# Substitutions in a minibinder against excinuclease ABC subunit A

The target was excinuclease ABC subunit A from Sphingomonas.

Target sequence: MLKTILVAASLMTATAASAQMANPCPGGTQPATIRHNKIKPGQWATFAKAVAAHNAWYTSHNDPTRTTLVRVLTKGTSGPTVTDAEAVTITRYGPTKSQAARDAAYSAFTDLYRQSSDMADETRVCLPKG

Starting binder sequence: SLSRAAKRRIRREAYEEFQNARQLYKNAAEYRREKREAKKNGEKAPPSPDGVGLYSDEEIRLNLIQSKATFILALLL

Computed backbone of the complex, before any changes:
Amino acid sequence: MLKTILVAASLMTATAASAQMANPCPGGTQPATIRHNKIKPGQWATFAKAVAAHNAWYTSHNDPTRTTLVRVLTKGTSGPTVTDAEAVTITRYGPTKSQAARDAAYSAFTDLYRQSSDMADETRVCLPKG
Amino acid sequence: SLSRAAKRRIRREAYEEFQNARQLYKNAAEYRREKREAKKNGEKAPPSPDGVGLYSDEEIRLNLIQSKATFILALLL
Repeated sequence: MLKTILVAASLMTATAASAQMANPCPGGTQPATIRHNKIKPGQWATFAKAVAAHNAWYTSHNDPTRTTLVRVLTKGTSGPTVTDAEAVTITRYGPTKSQAARDAAYSAFTDLYRQSSDMADETRVCLPKG
Repeated sequence: SLSRAAKRRIRREAYEEFQNARQLYKNAAEYRREKREAKKNGEKAPPSPDGVGLYSDEEIRLNLIQSKATFILALLL
């Protein structure tokens, strides 16, 4: 009890509280989430809008986190072709995590994702920066 | 002894960390409800919210407890 109170007071210097929710990745890497998405028929444009709205939401909350839309290649008759049936998204988290409320703009972009896709998988990774 | 400026900085930083921890906990709780609703309706769970998915529910809860205690102690400075 008293030791916990003294430790908590010490942790109120900026370092200890930041360390608990700090970047878990080794130096030179950043946390990210890679998602593999199945795109519903005719819904590629809606999915691209979802990604744009997702990034606009981060911008409106002064969050440097960004989601990159990545095209998927499949084998074609004359070499690899780009498919609209799948997409990968890579969300690279900013260097300091700040949590914003899940407001109406948040719901708007998640609704676009739901309308356009089904997530098949998500994996949390440490990516090289840059 | 701590200066007045240092005390203000400590309180401000503790408040901000506590508010961030509260928001993360709230976002995690909302996602848990969304998962339950999806299961009830026979639907796939929605993707986890970005910040929520980095940490376990246990880590999020402990972070809230610690940041709240830290903030309460800062009010005593």

Every structure and every verdict on binding here came from computation, not experiment.

1. The first mutant combined G53W and L73V. In the binder's long loop, the backbone of G53 hydrogen-bonded to target R124, while L73, in helix 2, had no consistent partner. The mutant underperformed the starting design in silico and could not be placed reliably on the target. Tryptophan may have distorted a backbone shape that suited glycine, but the two substitutions were not separated.

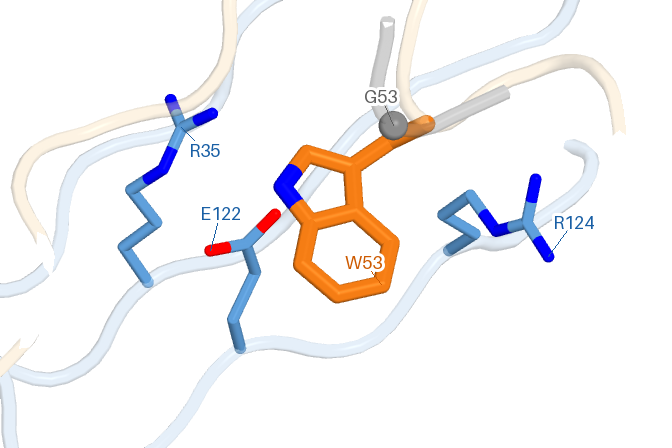
G53W near target R35, E122 and R124, with the old side chain gray, the new one orange and target residues blue. Each close-up shows one of several predicted models, with close polar atoms joined by dashes; only those that persist from model to model count as bonds in the text.

2. L73H alone put a polar ring in place of that same leucine, which made no lasting contact. Predicted affinity was essentially unchanged, and the starting design was retained. Histidine found no steady partner either, and binder S48 lost a hydrogen bond to target R124. Position 73 seemed to matter little in this pose.

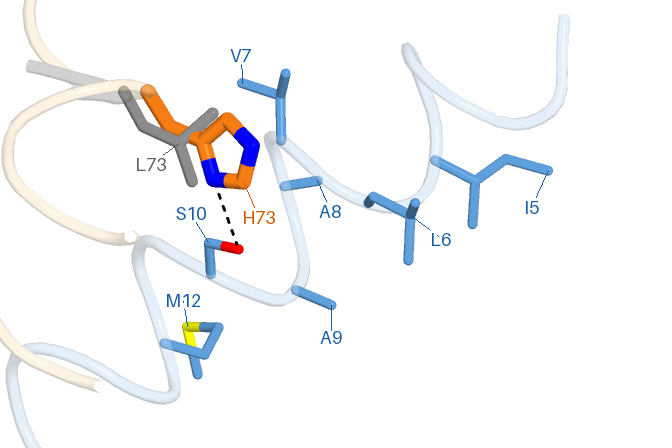
L73H beside target I5 through S10 and M12.

3. D50V was paired with A74E. Loop residue D50 formed a salt bridge with target R35, hydrogen-bonded to H54, Y58 and Y93, and lay against both tyrosines; binder A74, in helix 2, had no regular contact. The calculation disfavored the pair. No dependable complex emerged, plausibly because valine could not replace the carboxylate's polar interactions, although A74E may have contributed.

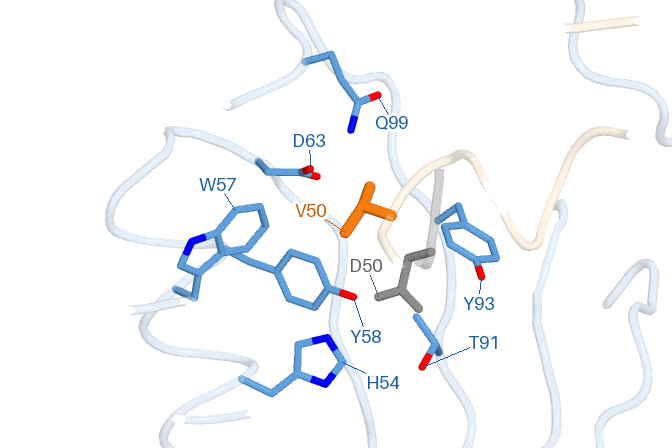
D50V among target H54, W57, Y58 and Y93.

4. D50F replaced the same well-connected aspartate with an aromatic ring, while Q66V changed a helix 2 residue with no stable contact. This mutant was inferior to the starting design by the score. Its binding mode was uncertain. Phenylalanine, like valine, lacks charge and side-chain hydrogen bonding, a possible explanation that the second substitution again left unconfirmed.

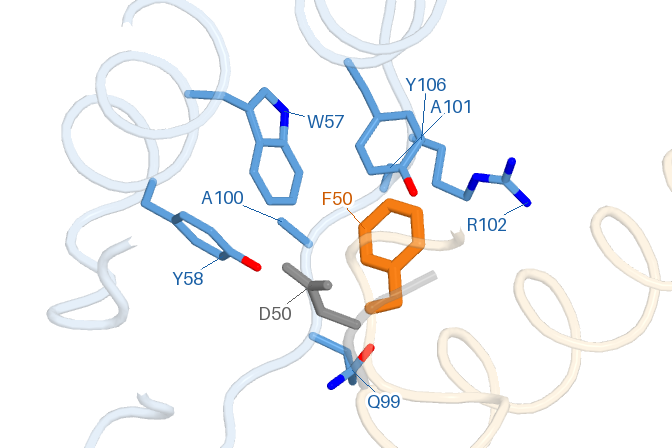
D50F, laid onto the earlier design's pose, near target W57, Y58, R102 and Y106.

5. L54E introduced a charge at a loop leucine that rested against target Y93. Predicted affinity was higher, and the mutant became the best design so far. The pose shifted: E54 hydrogen-bonded to target T33 and lay against Y93 and R124, although near the like-charged E122. Binder P49 gained contact with target H54 and backbone hydrogen bonds to H54 and Y58. These gains apparently outweighed the losses, which included the salt bridge from binder E30 to target R102.

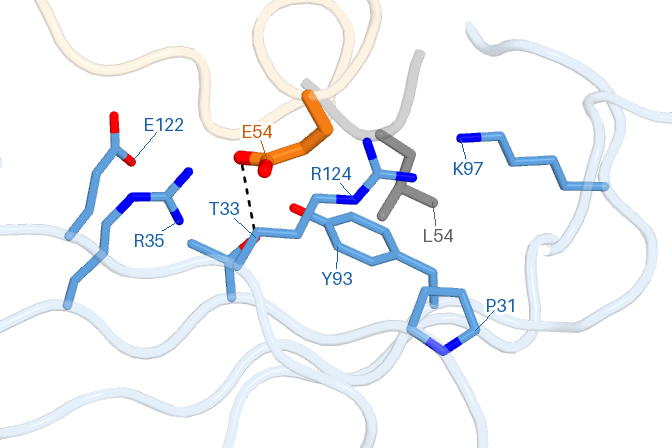
L54E near target T33, Y93, E122 and R124.

6. N27E and A74Y were made together on the L54E background. In helix 1, N27 hydrogen-bonded to the backbone of target A100 and leaned on R102; binder A74 only grazed target L11. The calculation strongly disfavored the mutant and gave no trustworthy pose. Glutamate is longer than asparagine and its side chain normally donates no hydrogen bond, which may have mattered, as may the bulk of the tyrosine.

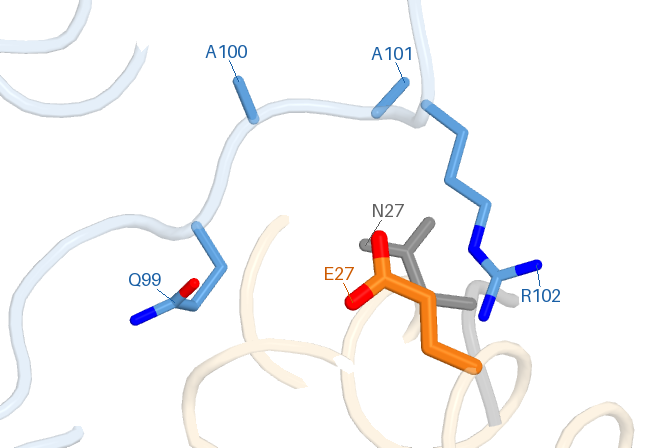
N27E beside target Q99, A100, A101 and R102.

7. Q23I altered a helix 1 glutamine that lay against target Q99 and A101. Predicted affinity was far lower than for the best design so far, and no convincing complex formed in the model. A branched, nonpolar side chain probably fitted this target loop less well than a flexible, polar one.

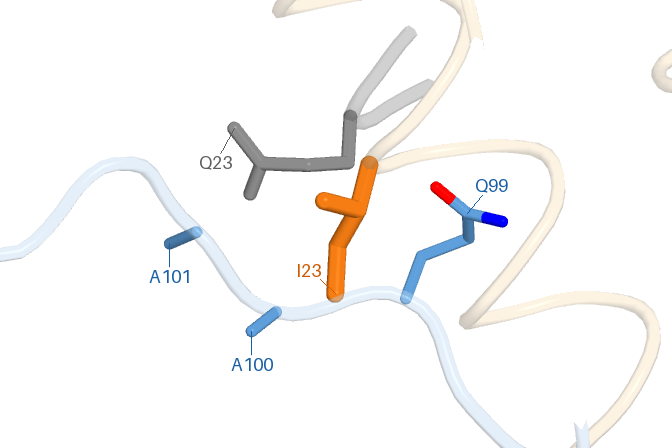
Q23I beside target Q99, A100 and A101.

8. E54G removed the side chain that hydrogen-bonded to target T33 and touched Y93 and R124. The mutant underperformed in silico. Glycine merely brushed R124, and the pose moved. Binder S48 and D50 recovered some earlier contacts, but P49 lost its hold on target H54, and binder K44 its hydrogen bond to the backbone of target M119. A side chain at binder position 54 thus appeared to help seat the whole loop.

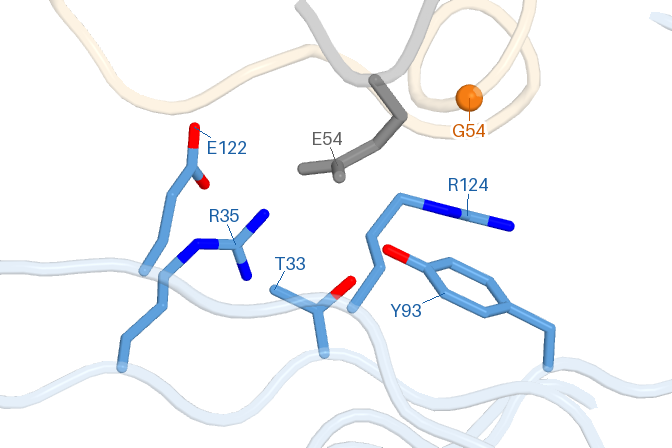
E54G near target T33, Y93 and R124.

9. S1A was combined with D50H. The binder's first residue made only glancing contact with target M1, whereas D50, in the pose adopted after L54E, sat against target W57 and Y106 and formed a salt bridge with R102. By the score, the mutant was far inferior. Its position on the target was unresolved; loss of the negative charge seemed the likelier cause, though neither substitution was tested alone.

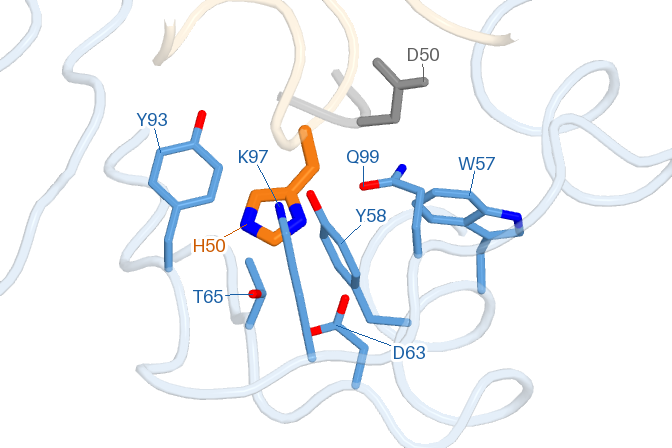
D50H, laid onto the earlier design's pose, near target W57, Y58, D63 and Y93.

10. N27D exchanged an amide for a similarly sized carboxylate where the binder hydrogen-bonded to the backbone of target A100 and touched R102. It underperformed by a wide margin in silico, with no reliable pose. An acid might have been expected to suit the neighboring arginine. Taken with N27E, however, the result suggested that the amide's ability to donate a hydrogen bond mattered more.

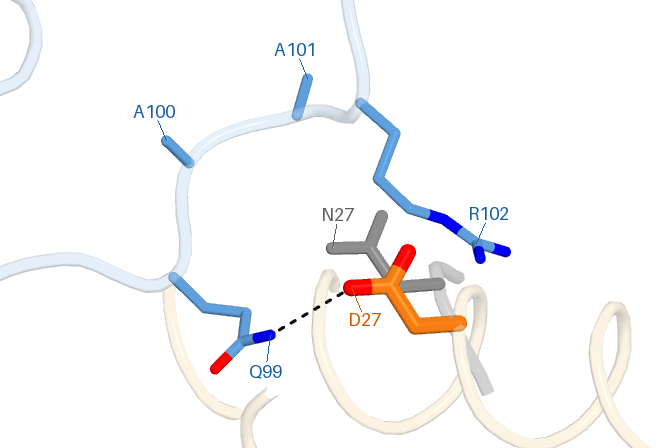
N27D beside target Q99, A100, A101 and R102.

11. G51F added a large ring to a loop glycine that scarcely reached target Y93. Predicted affinity was much lower. Phenylalanine did settle against target Y93 and T96, but the links from binder P49 to target H54 and from binder K44 to target M119 disappeared. Accommodating the ring probably pulled the loop away from more valuable contacts.

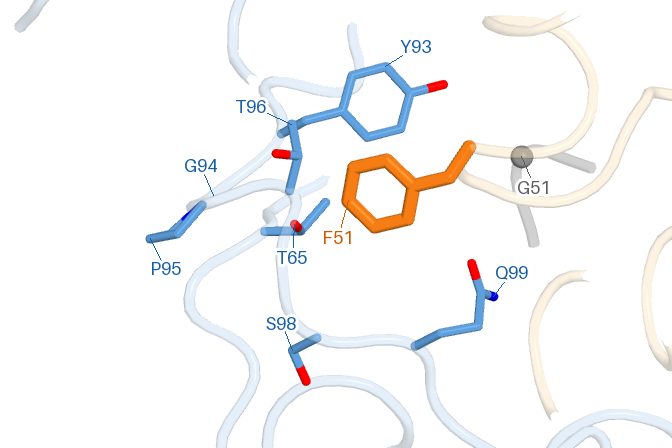
G51F near target Y93, T96 and Q99.

12. P49F replaced a loop proline that touched target H54 and F109 and made backbone hydrogen bonds to H54 and Y58. The mutant outperformed the best design so far in silico and was carried forward, with L54E still in place. F49 kept both hydrogen bonds, added one to target Y106, and nestled among H54, Y106, F109, T110 and Y113. The larger ring likely filled this mostly aromatic pocket better than proline had.

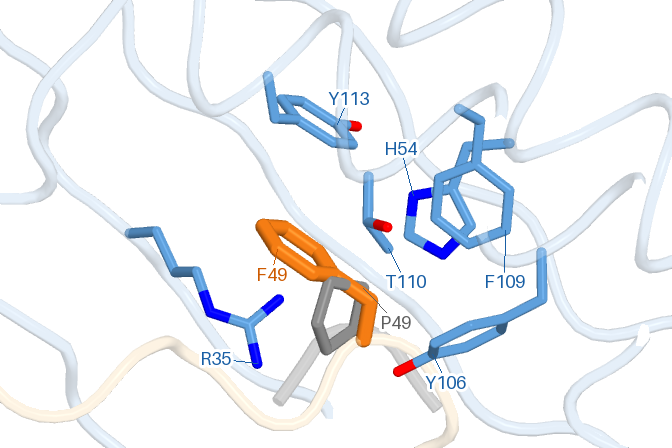
P49F among target H54, Y106, F109, T110 and Y113.

13. D50W, made alone, replaced the aspartate that lay against target W57 and Y106 and paired with R102. The calculation heavily disfavored it, and no binding mode could be assigned with confidence. This mutant isolated what the earlier pairs had suggested: despite its aromatic surroundings, position 50 seemed to need a small, negatively charged side chain.

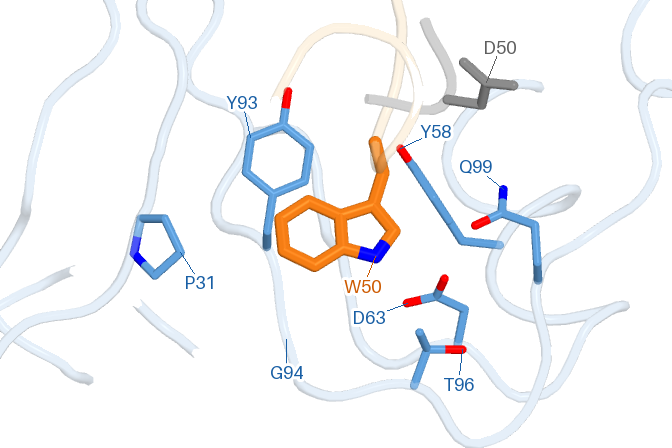
D50W, laid onto the earlier design's pose, near target Y58, D63, Y93 and Q99.

14. Q66Y changed a helix 2 glutamine that lightly brushed target T13, A17 and Q20. The mutant was about level with the best design so far by the score and was not kept. Tyrosine rested on target A17, but contact with so small a side chain presumably added little.

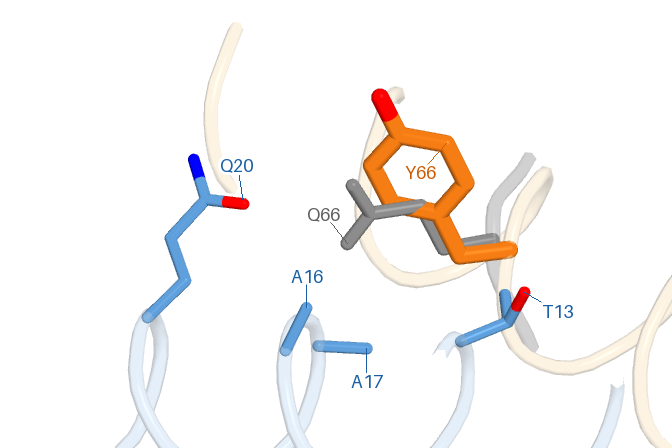
Q66Y beside target T13, A16, A17 and Q20.

15. E17H replaced a helix 1 glutamate in marginal contact with target S18. Predicted affinity hardly moved, so E17 stayed. Histidine lay against target Q20 and hydrogen-bonded to it, and binder L24 gained contact with target M21. Meanwhile binder T70 and L77 parted from target A14 and V7, so gains and losses may have canceled.

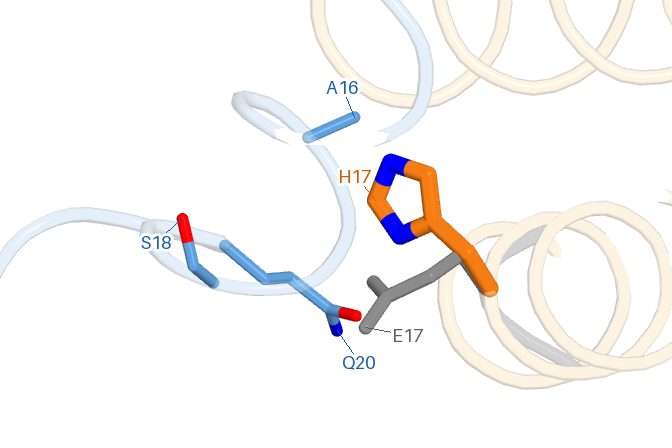
E17H beside target A16, S18 and Q20.

16. L2F and G51Y placed aromatic rings at two loop positions that had only skimmed target V7 and Y93, respectively. The pair was disfavored by the calculation. F2 made no persistent contact, while Y51 hydrogen-bonded to target D63 and T65 and pressed against D63, Y93, T96 and Q99. These added contacts did not explain the result. As with G51F, the loop may have needed glycine's flexibility, though L2F could have shared the cost.

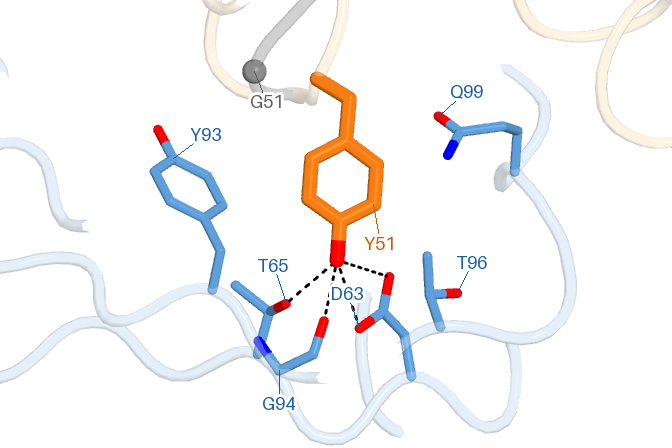
G51Y near target D63, T65, Y93, T96 and Q99.

17. S48D was combined with E54L, a return to the original leucine. In the loop, the backbone of S48 hydrogen-bonded to target R35; binder E54 hydrogen-bonded to target T33, touched Y93 and by now formed a salt bridge with R124. The mutant was superior by the score and became the best design so far. In a shifted pose, D48 took over the salt bridge to target R124 and made backbone hydrogen bonds to R35 and E122, while L54 lay against target P31 and R124. Binder T70 and L77 moved onto target T15 and M12, and binder F49 lost its hydrogen bond to target Y106. Since glutamate had earlier been favored over leucine, D48 may have made an acid at position 54 unnecessary, but neither substitution could be credited alone.

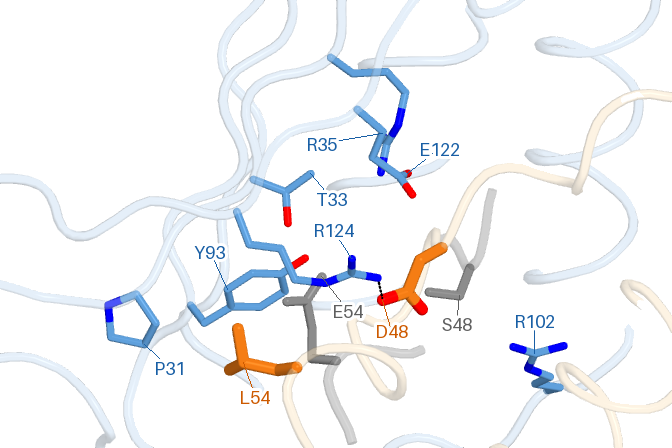
E54L and S48D near target P31, R35, E122 and R124.

18. P47I replaced a loop proline that sat against target R35 and M119. Predicted affinity was lower. Isoleucine kept both contacts, and binder D48 lost its backbone hydrogen bond to target E122 while gaining a salt bridge with R102; binder N20 also gained a hydrogen bond to the backbone of target T96. The contacts offered no clear explanation, but proline's rigidity may have helped shape the loop.

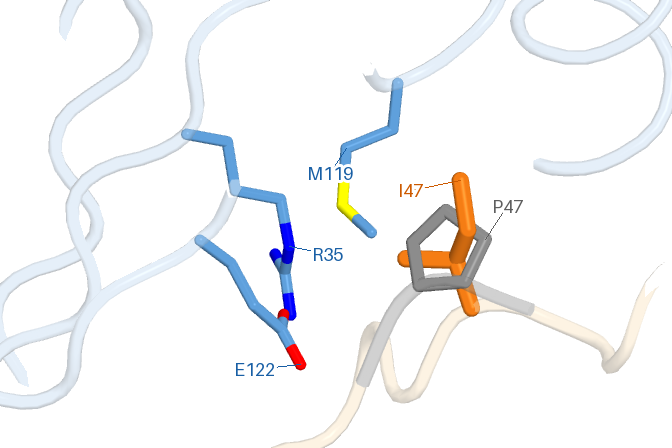
P47I beside target R35, M119 and E122.

19. L24Q put a polar side chain at a helix 1 leucine that touched target M21 and Q99. The calculation showed no real preference, and the substitution was not adopted. Glutamine kept only the Q99 contact, and binder L77 lost target M12, suggesting that the lost nonpolar contacts were not decisive.

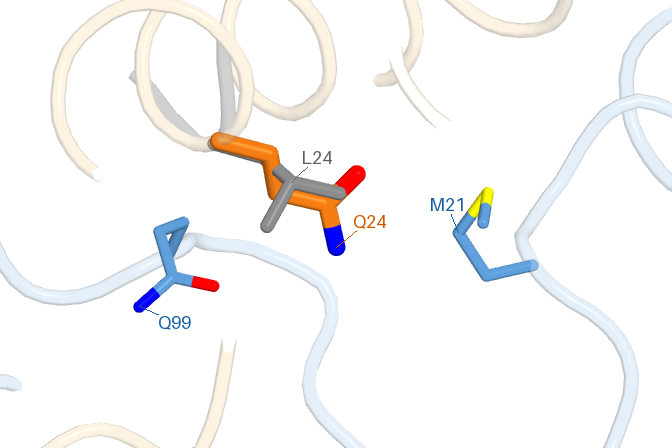
L24Q beside target M21 and Q99.

The best design overall was mutant 17, which differed from the start only by S48D and P49F. Its predicted affinity was far higher than that of the starting design, and its interface was modelled with confidence.

Final binder sequence: SLSRAAKRRIRREAYEEFQNARQLYKNAAEYRREKREAKKNGEKAPPDFDGVGLYSDEEIRLNLIQSKATFILALLL

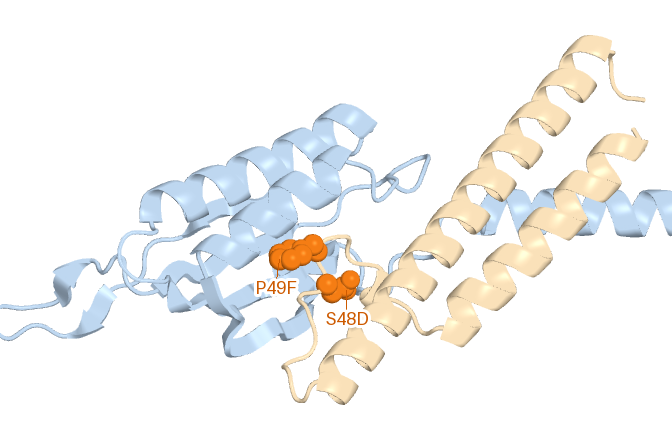
The final complex, with the target pale blue, the binder pale orange and the side chains that differ from the start as orange spheres.

Against this target, the predictions favored a binder anchored by its loop at positions 47 to 55. They preferred proline at 47 against target R35 and M119, phenylalanine at 49 in the pocket lined by target H54, Y106, F109, T110 and Y113, and aspartate at 50 beside target R102. They also favored an acid within reach of target R124, supplied best by D48 with leucine at 54. On helix 1, they preferred the neutral amides Q23 and N27 against the target loop from Q99 to R102. Binder positions 17, 24, 66 and 73 tolerated the single substitutions tried, without benefit.

The changes to avoid, by the same predictions, were an acid at 27, isoleucine at 23 or 47, glycine at 54 and loss of the aspartate at 50. Aromatic rings in place of G51, and possibly G53, were also disfavored: at position 51, extra contact with the target came with lower predicted affinity.